The target is a protein from Spirosoma annotated as transcription-repair coupling factor, possibly a single domain of it.

Target sequence: MFVHTVFFWLRHPESQDDHQALRAGLEGLKSITDITTAYVGTPAETRRPVIDHSYDFALTLVFADKAAHDAYQVHPGHLAFVDKCSHLWERVQIYDAVS

Starting nanobody, numbered sequentially along the chain: QVQLVESGGGLVQAGGSLKVSCAASGRSFSEYSMAWFRQAPGKEREFVSGIGTLGMTLYADSVKGRFTISRDNTKNTVSLQMDSLKPEDTAVYYCAAIPPYGLNIYEPEDYDYWGQGTQVTVSS

A model of the two together, with the target as the first chain:
Amino acid sequence: MFVHTVFFWLRHPESQDDHQALRAGLEGLKSITDITTAYVGTPAETRRPVIDHSYDFALTLVFADKAAHDAYQVHPGHLAFVDKCSHLWERVQIYDAVS
Amino acid sequence: QVQLVESGGGLVQAGGSLKVSCAASGRSFSEYSMAWFRQAPGKEREFVSGIGTLGMTLYADSVKGRFTISRDNTKNTVSLQMDSLKPEDTAVYYCAAIPPYGLNIYEPEDYDYWGQGTQVTVSS
């Protein structure tokens, strides 16, 4: 399994329109066929020093292997998402893991 | 591999216009998102403008309405038309390329390919 986890920080976290636009873009990614499992979320209500809750959205994508992940990265749906939505965030952090 | 070469920099008076261009060579230019960054003396490199493979454009707030980015995939070029230039626009302007799935478009560290830069100087 290849697990692709992405955290997004909005440029304007006070903007409801930007929140809605990014959520819609992220939910649209779930239709890409190379993805085995997909979750779109916001910070949970957990508060310990080791918990980073400063992000606005979390995306978790599970792929069968690295090849499926690499196919996703160049998929027209993903490319359209990046092109349309990348102005919404100021920062992105990615963690890729294998099992 | 993509090699990037900027041109068109120079000296211009405040309120003037200048066009900088970036010629790309090597493999498929059309597969990359392109951006312009600039660096003034003593400052960090900062995002100016970007253009995606599907043609979506982005501008830093400081240049919106004054600068226009365009790309020509048949000539493998990206251009930045700079109008209403101000002394604070004085910088070395760099062309950069990132895979279209690159997410930190405002961050210079995430870009794979860079040109050598072209100096733009705006006199008051």

Every structure and outcome here is a computational prediction, and none comes from an assay.

The first step makes two swaps in the binder's CDR2, G52F and M56S. G52 only grazes target D83, while M56 lies against target D83 and K84 and hydrogen-bonds to D83 through its backbone. Predicted affinity rises sharply, and this design becomes the reference. F52 now rests on V82, D83 and S86 of a target helix. S56 keeps the backbone bond and adds hydrogen bonds to the side chain and backbone of D83, which the binder's G55 also engages, although binder I105 and Y106 loosen their hold on the target. The ring probably fills empty space while the serine suits the carboxylate, but the two contributions cannot be separated.

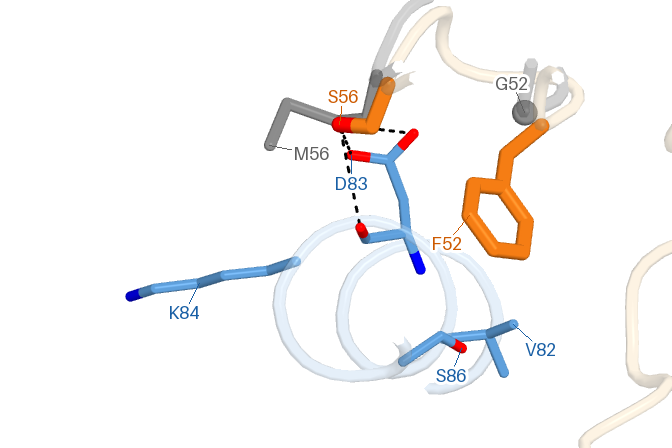
G52F and M56S beside target V82, D83, K84 and S86, with old side chains in gray, new ones in orange and target residues in blue. Here and below, any dashes link polar atoms that lie close in one sampled model; the discussion ignores those that don't recur across predictions.

Next comes L58H, also in CDR2, where the leucine leans on target H87. The swap is computed to be strongly unfavorable. The histidine still meets H87, and binder I105 and Y106 pick up contacts, but G55 and S56 lose their backbone bonds to target D83. A polar ring may sit less comfortably here than leucine, unsettling the loop's grip on the aspartate.

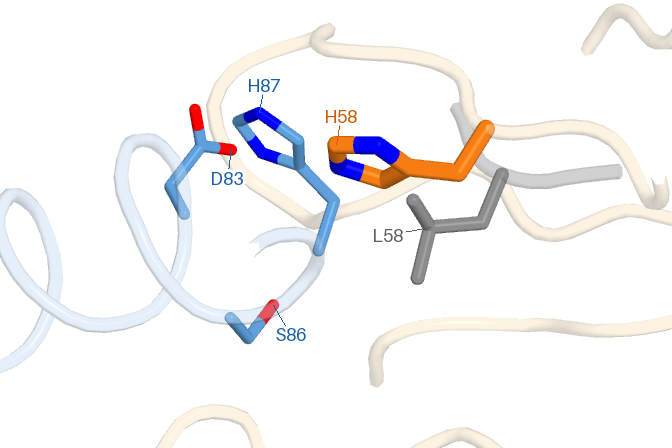
L58H with target D83, S86 and H87.

In CDR3, P100I replaces a proline that touches target L79. This design comes out far behind in the prediction. Isoleucine reaches L79 too, while binder S56 loses its bond to the backbone of target D83. The contacts explain little of so large a loss, though a branched side chain may not fit the loop shape that proline allows.

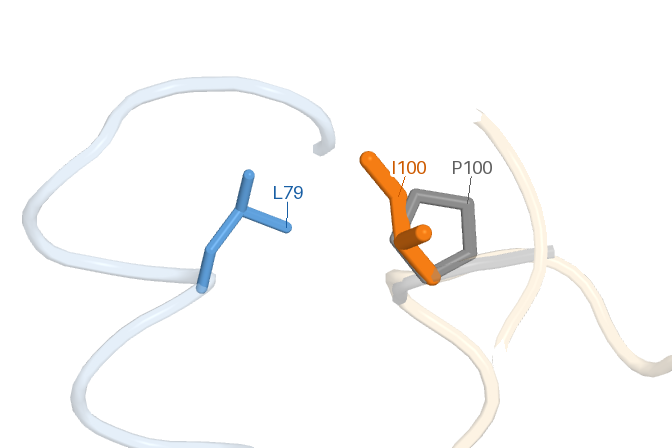
P100I next to target L79.

S56F and Y106F are then tried together. S56 is hydrogen-bonded to target D83, and Y106, in CDR3, just brushes target R11, W89 and E90. The predicted effect is strongly negative. The complex cannot be modelled reliably, so there are no new contacts to read. Putting a bulky ring where a hydroxyl meets a carboxylate is the likelier problem, although this step does not isolate it.

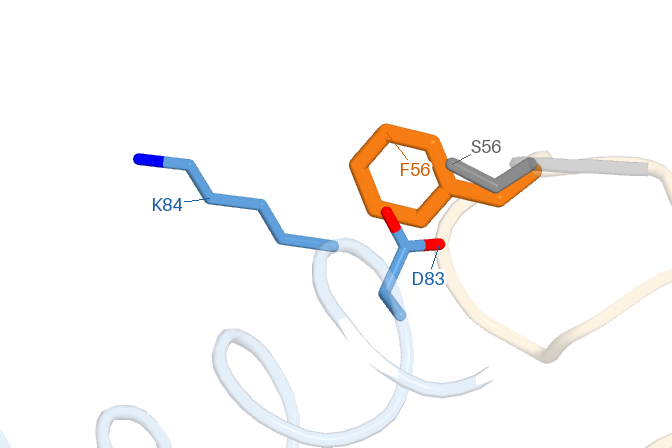
S56F near target D83 and K84, with the variant laid onto the earlier design's pose.

The following step pairs Y106F with F52L, trading away the ring that covers target V82, D83 and S86. Predicted affinity is essentially unchanged, and the reference stays. L52 keeps only the contact with D83, while F106 settles against target R11. Unless the two effects cancel, leucine is an adequate nonpolar filler at 52 and the hydroxyl at 106 is dispensable, which would point to S56F as the trouble in the previous step.

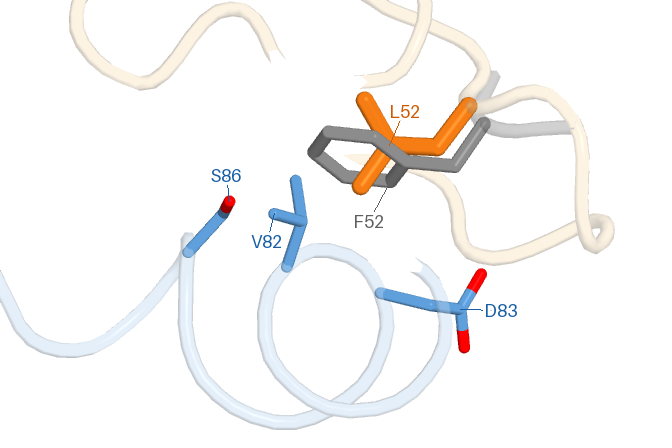
F52L with target V82, D83 and S86.

F52N puts a small amide in place of that same ring over target V82, D83 and S86. Predicted affinity falls steeply. No dependable binding mode emerges. Asparagine is close to leucine in size, so the difference between them suggests that this position needs nonpolar character.

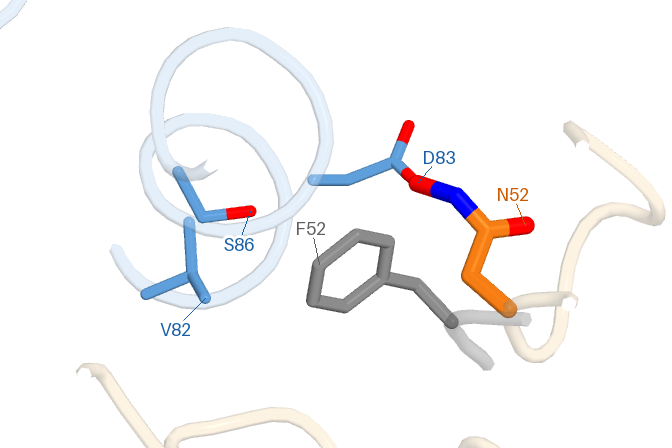
F52N with target V82, D83 and S86.

F52Y keeps the ring on those three target residues and adds only a hydroxyl. This too is computed to be very unfavorable. The tyrosine holds all of the phenylalanine's contacts and even hydrogen-bonds to target S86. That bond presumably fails to repay the cost of desolvating the hydroxyl or making room for it.

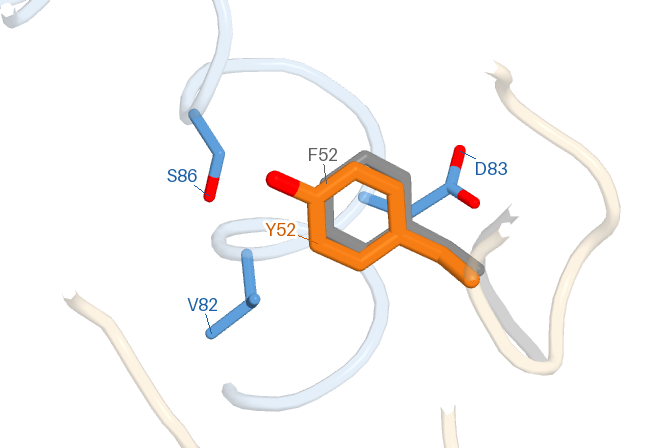
F52Y with target V82, D83 and S86.

Back in CDR3, G102A adds a methyl group to a residue that scarcely reaches target V82. Predicted affinity increases, and the design becomes the reference, carrying F52, S56 and A102. The alanine is no more engaged with V82 than the glycine was. Its neighbor L103, however, now reaches F8 on a target strand, while binder N104 gives up its hydrogen bond and close contact with target V92. The benefit is probably indirect, with alanine restricting the loop and seating L103 better.

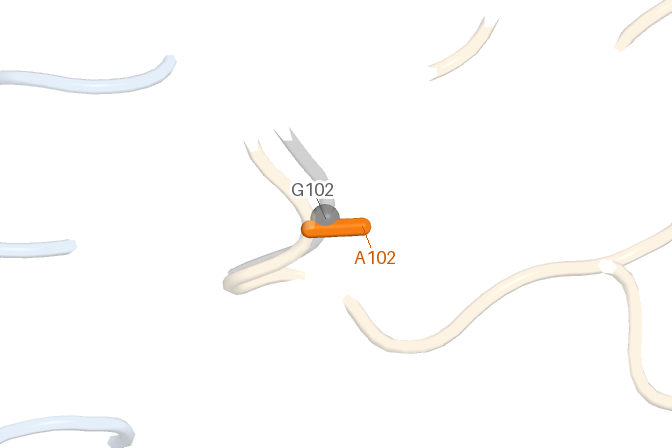
G102A, with no target residue close enough to be drawn.

On this background, P100I is combined with N104T. P100 lies against target L79, and N104 is now only marginally in touch with target V92. The pair comes out well behind the reference in the prediction. I100 stays on L79, T104 closes up to V92 and binder L54 also reaches L79, but binder Y101 loses target V74. Two β-branched residues in one short stretch may distort CDR3.

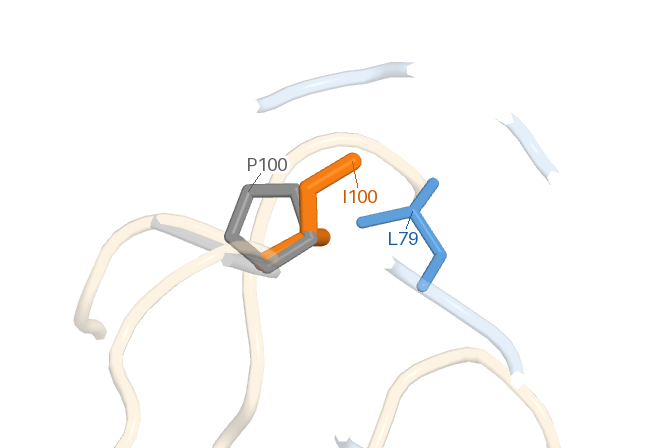
P100I, made together with N104T, beside target L79.

P100I is then made alone, again replacing the proline on target L79. Predicted affinity decreases, though less severely. The same rearrangement appears, with binder L54 gaining L79 and Y101 leaving target V74, so it can be attributed to the isoleucine. The extra bulk seems to displace the neighboring tyrosine, and N104T probably added a cost of its own.

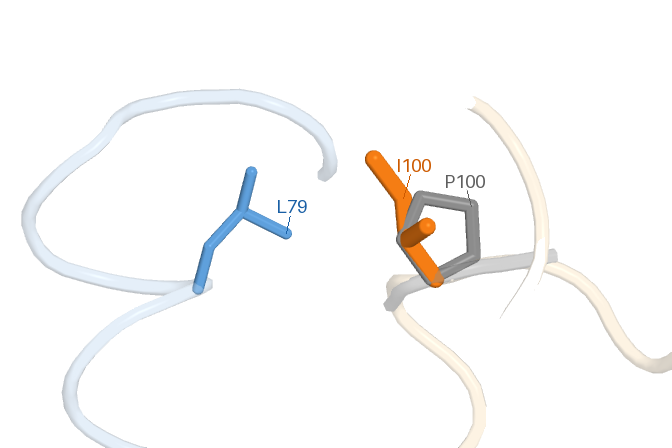
P100I alone, beside target L79.

The next step joins F52Y to L103F. In the current reference, F52 covers target V82 and S86, while L103 sits among target F8, W89 and V92 and bonds to W89 through its backbone. The predicted effect is negative and large. Y52 touches V82, D83 and S86. F103 keeps the backbone bond and spreads across target V6, F81, V82, W89, V92 and I94, a hydrophobic pocket between helix and strands. Since F52Y was already costly alone, this says little about F103, except that its wider contacts do not rescue the design.

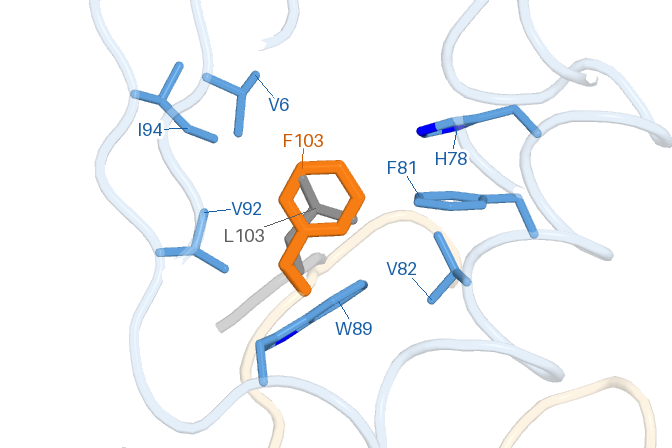
L103F with target V6, H78, F81, V82, W89, V92 and I94.

L58A trims the leucine that rests on target H87. Predicted affinity falls a long way. The alanine has no lasting contact with the target, and new backbone-mediated bonds from binder L54 to target D83 and from Y106 to target S86 do not compensate. The nonpolar cover that leucine gives H87 appears to matter.

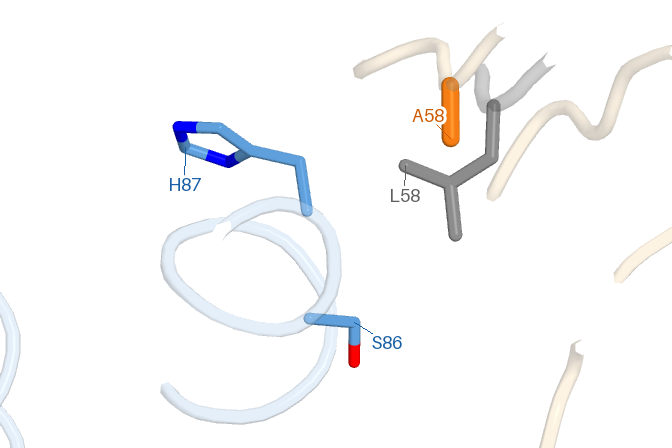
L58A with target S86 and H87.

L58H and P100I are now combined, replacing the residues on target H87 and L79 respectively. The combination is computed to be heavily unfavorable. Both new side chains keep those partners, but binder F52 loses target V82 and S86, and T53 moves onto target L79, V82 and D83. CDR2 seems to shift along the helix, at the expense of the phenylalanine's seat.

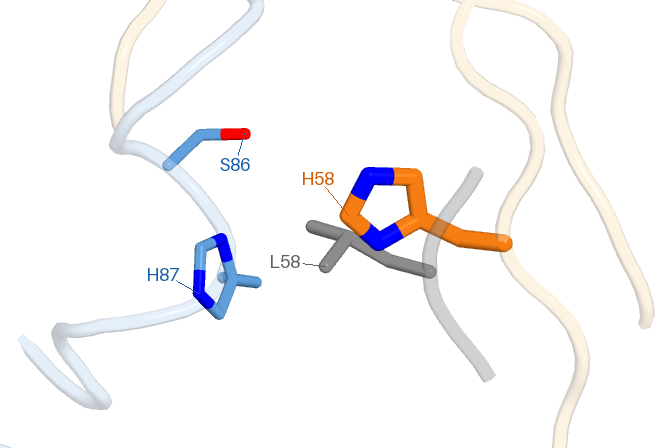
L58H, made together with P100I, near target S86 and H87.

Another step makes L58H, at the H87 contact, alongside Y32F in CDR1, where the tyrosine has no regular partner on the target. The design comes out behind in the prediction. F32 stays out of the interface, while H58 lies against target S86 and H87 and hydrogen-bonds to S86. As with Y52, a new bond to this serine apparently does not make up for replacing a purely nonpolar side chain.

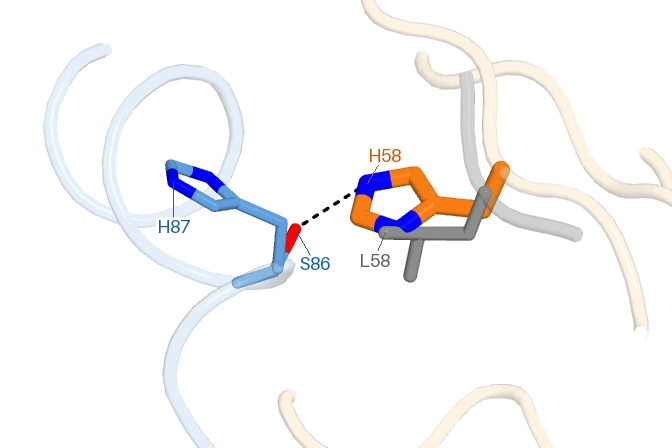
L58H, made together with Y32F, near target S86 and H87.

L54M and L103F change a leucine in each contacting loop. L54 touches target A80 and D83, and L103 occupies the pocket at target F8, W89 and V92. Predicted affinity decreases greatly. M54 adds target L79 and a backbone bond to D83, F103 extends to target V6, H78, F81, V82 and I94, and binder N104 regains its bond to V92. The richer contacts do not explain the loss. The ring may overfill the pocket, but neither swap is tested alone.

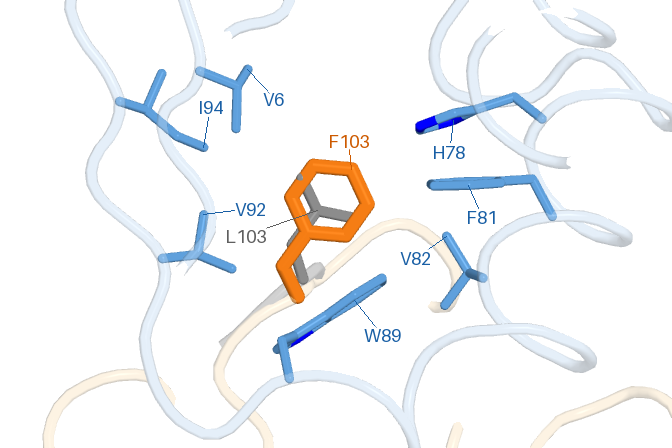
L103F with target V6, H78, F81, V82, W89, V92 and I94.

S56G and P100G remove the hydroxyl that bonds to target D83 and the ring that touches target L79. The predicted effect is about neutral, and the reference is kept. G56 retains the backbone bond to D83 and binder L54 adds one, while G100 only skims target L79 and V82. Backbone bonds may therefore be enough to hold D83, and both positions seem to tolerate shrinking better than added bulk.

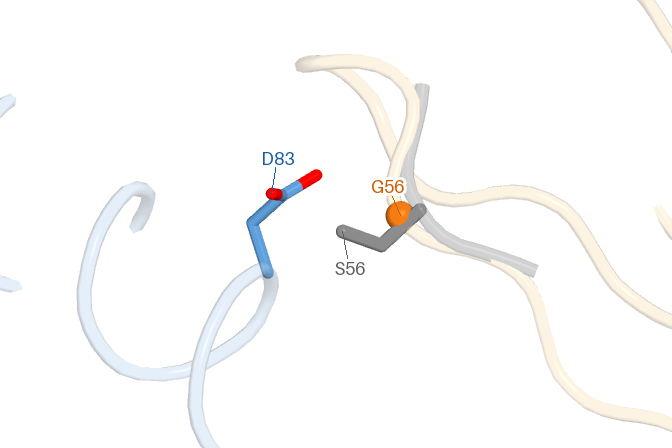
S56G beside target D83.

F52R and S56M replace the ring over target V82 and S86 and restore the original methionine at the D83 contact. Predicted affinity falls markedly. R52 lies along V82, D83 and S86 and hydrogen-bonds to S86, with no salt bridge evident to the aspartate. M56 touches D83 and S86 but makes none of the serine's hydrogen bonds. Either swap could be responsible, as the result fits both a dislike of polar groups at 52 and of bulk at 56.

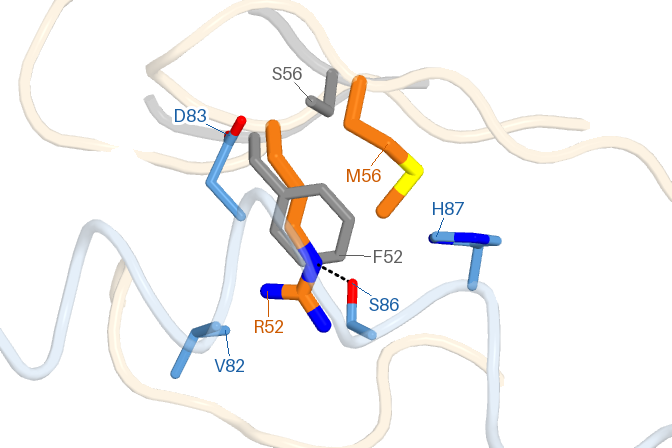
F52R and S56M with target V82, D83, S86 and H87.

In CDR3, Y101T shortens the residue lying on target Q73 and V74, and N104F enlarges the one at the edge of target V92. The pair is computed to be unfavorable. T101 keeps both partners, F104 stretches along target E90, R91 and V92, and binder L103 gains target F81. Threonine probably buries less surface than tyrosine, and the new ring may be poorly matched to its charged neighbors, but the blame cannot be divided.

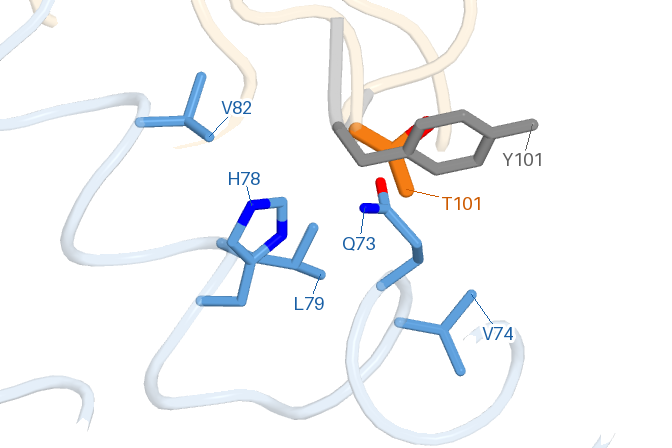
Y101T with target Q73, V74, H78, L79 and V82.

S56M is also tried with Y106D. S56 is bonded to target D83, and in this reference Y106 hydrogen-bonds to target R11. The design comes out far behind in the prediction. M56 keeps the backbone bond and still lies against D83, but the serine's other bonds are gone. D106 does not pair with R11 and instead sits at the fringe of target E90, where like charges may repel. Methionine's bulk could contribute as well.

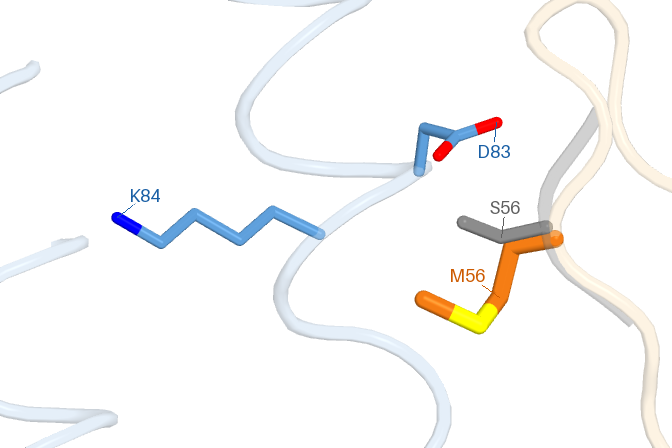
S56M with target D83 and K84.

The best design overall is the reference carrying G52F, M56S and G102A. It comes out far ahead of the starting nanobody in the prediction, and its interface is modelled with confidence.

Final sequence: QVQLVESGGGLVQAGGSLKVSCAASGRSFSEYSMAWFRQAPGKEREFVSGIFTLGSTLYADSVKGRFTISRDNTKNTVSLQMDSLKPEDTAVYYCAAIPPYALNIYEPEDYDYWGQGTQVTVSS

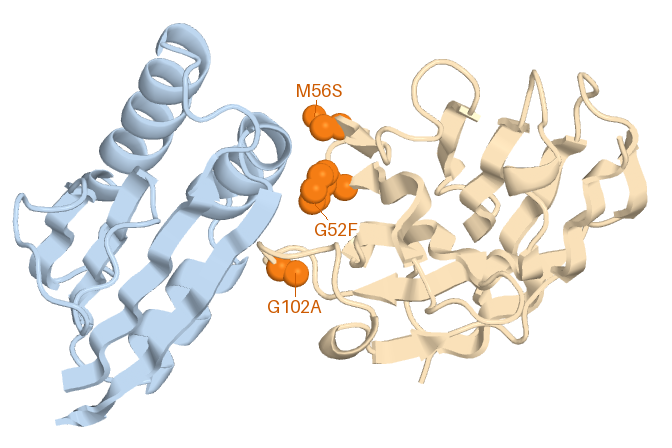
The whole final complex, with the target in pale blue, the binder in pale orange and the side chains that differ from the start as orange spheres.

The predictions favor a binder that grips the target helix around D83 with CDR2 and fills the adjacent hydrophobic pocket with CDR3. Binder position 52 wants a nonpolar side chain over target V82 and S86: phenylalanine, with leucine apparently tolerated. Position 56 should be small, serine or perhaps glycine, so that the backbone at 55 and 56 can hydrogen-bond to target D83, with L54 alongside on A80. Leucine is preferred at 58, against target H87.

In CDR3, the predictions favor proline, or possibly glycine, at 100 beside target L79, and alanine over glycine at 102. On the weaker evidence of paired swaps, they also favor keeping Y101 on target Q73 and V74, L103 among target F8, W89 and V92, and an aromatic residue at 106 near target R11.

The things to avoid are polar or charged groups at 52, histidine or alanine at 58, isoleucine at 100 and, less certainly, large side chains at 56 and 103 or an acid at 106. Extra contacts are a poor guide on this surface, since designs that add a hydrogen bond to target S86 or reach further into the pocket with phenylalanine still have lower predicted affinity.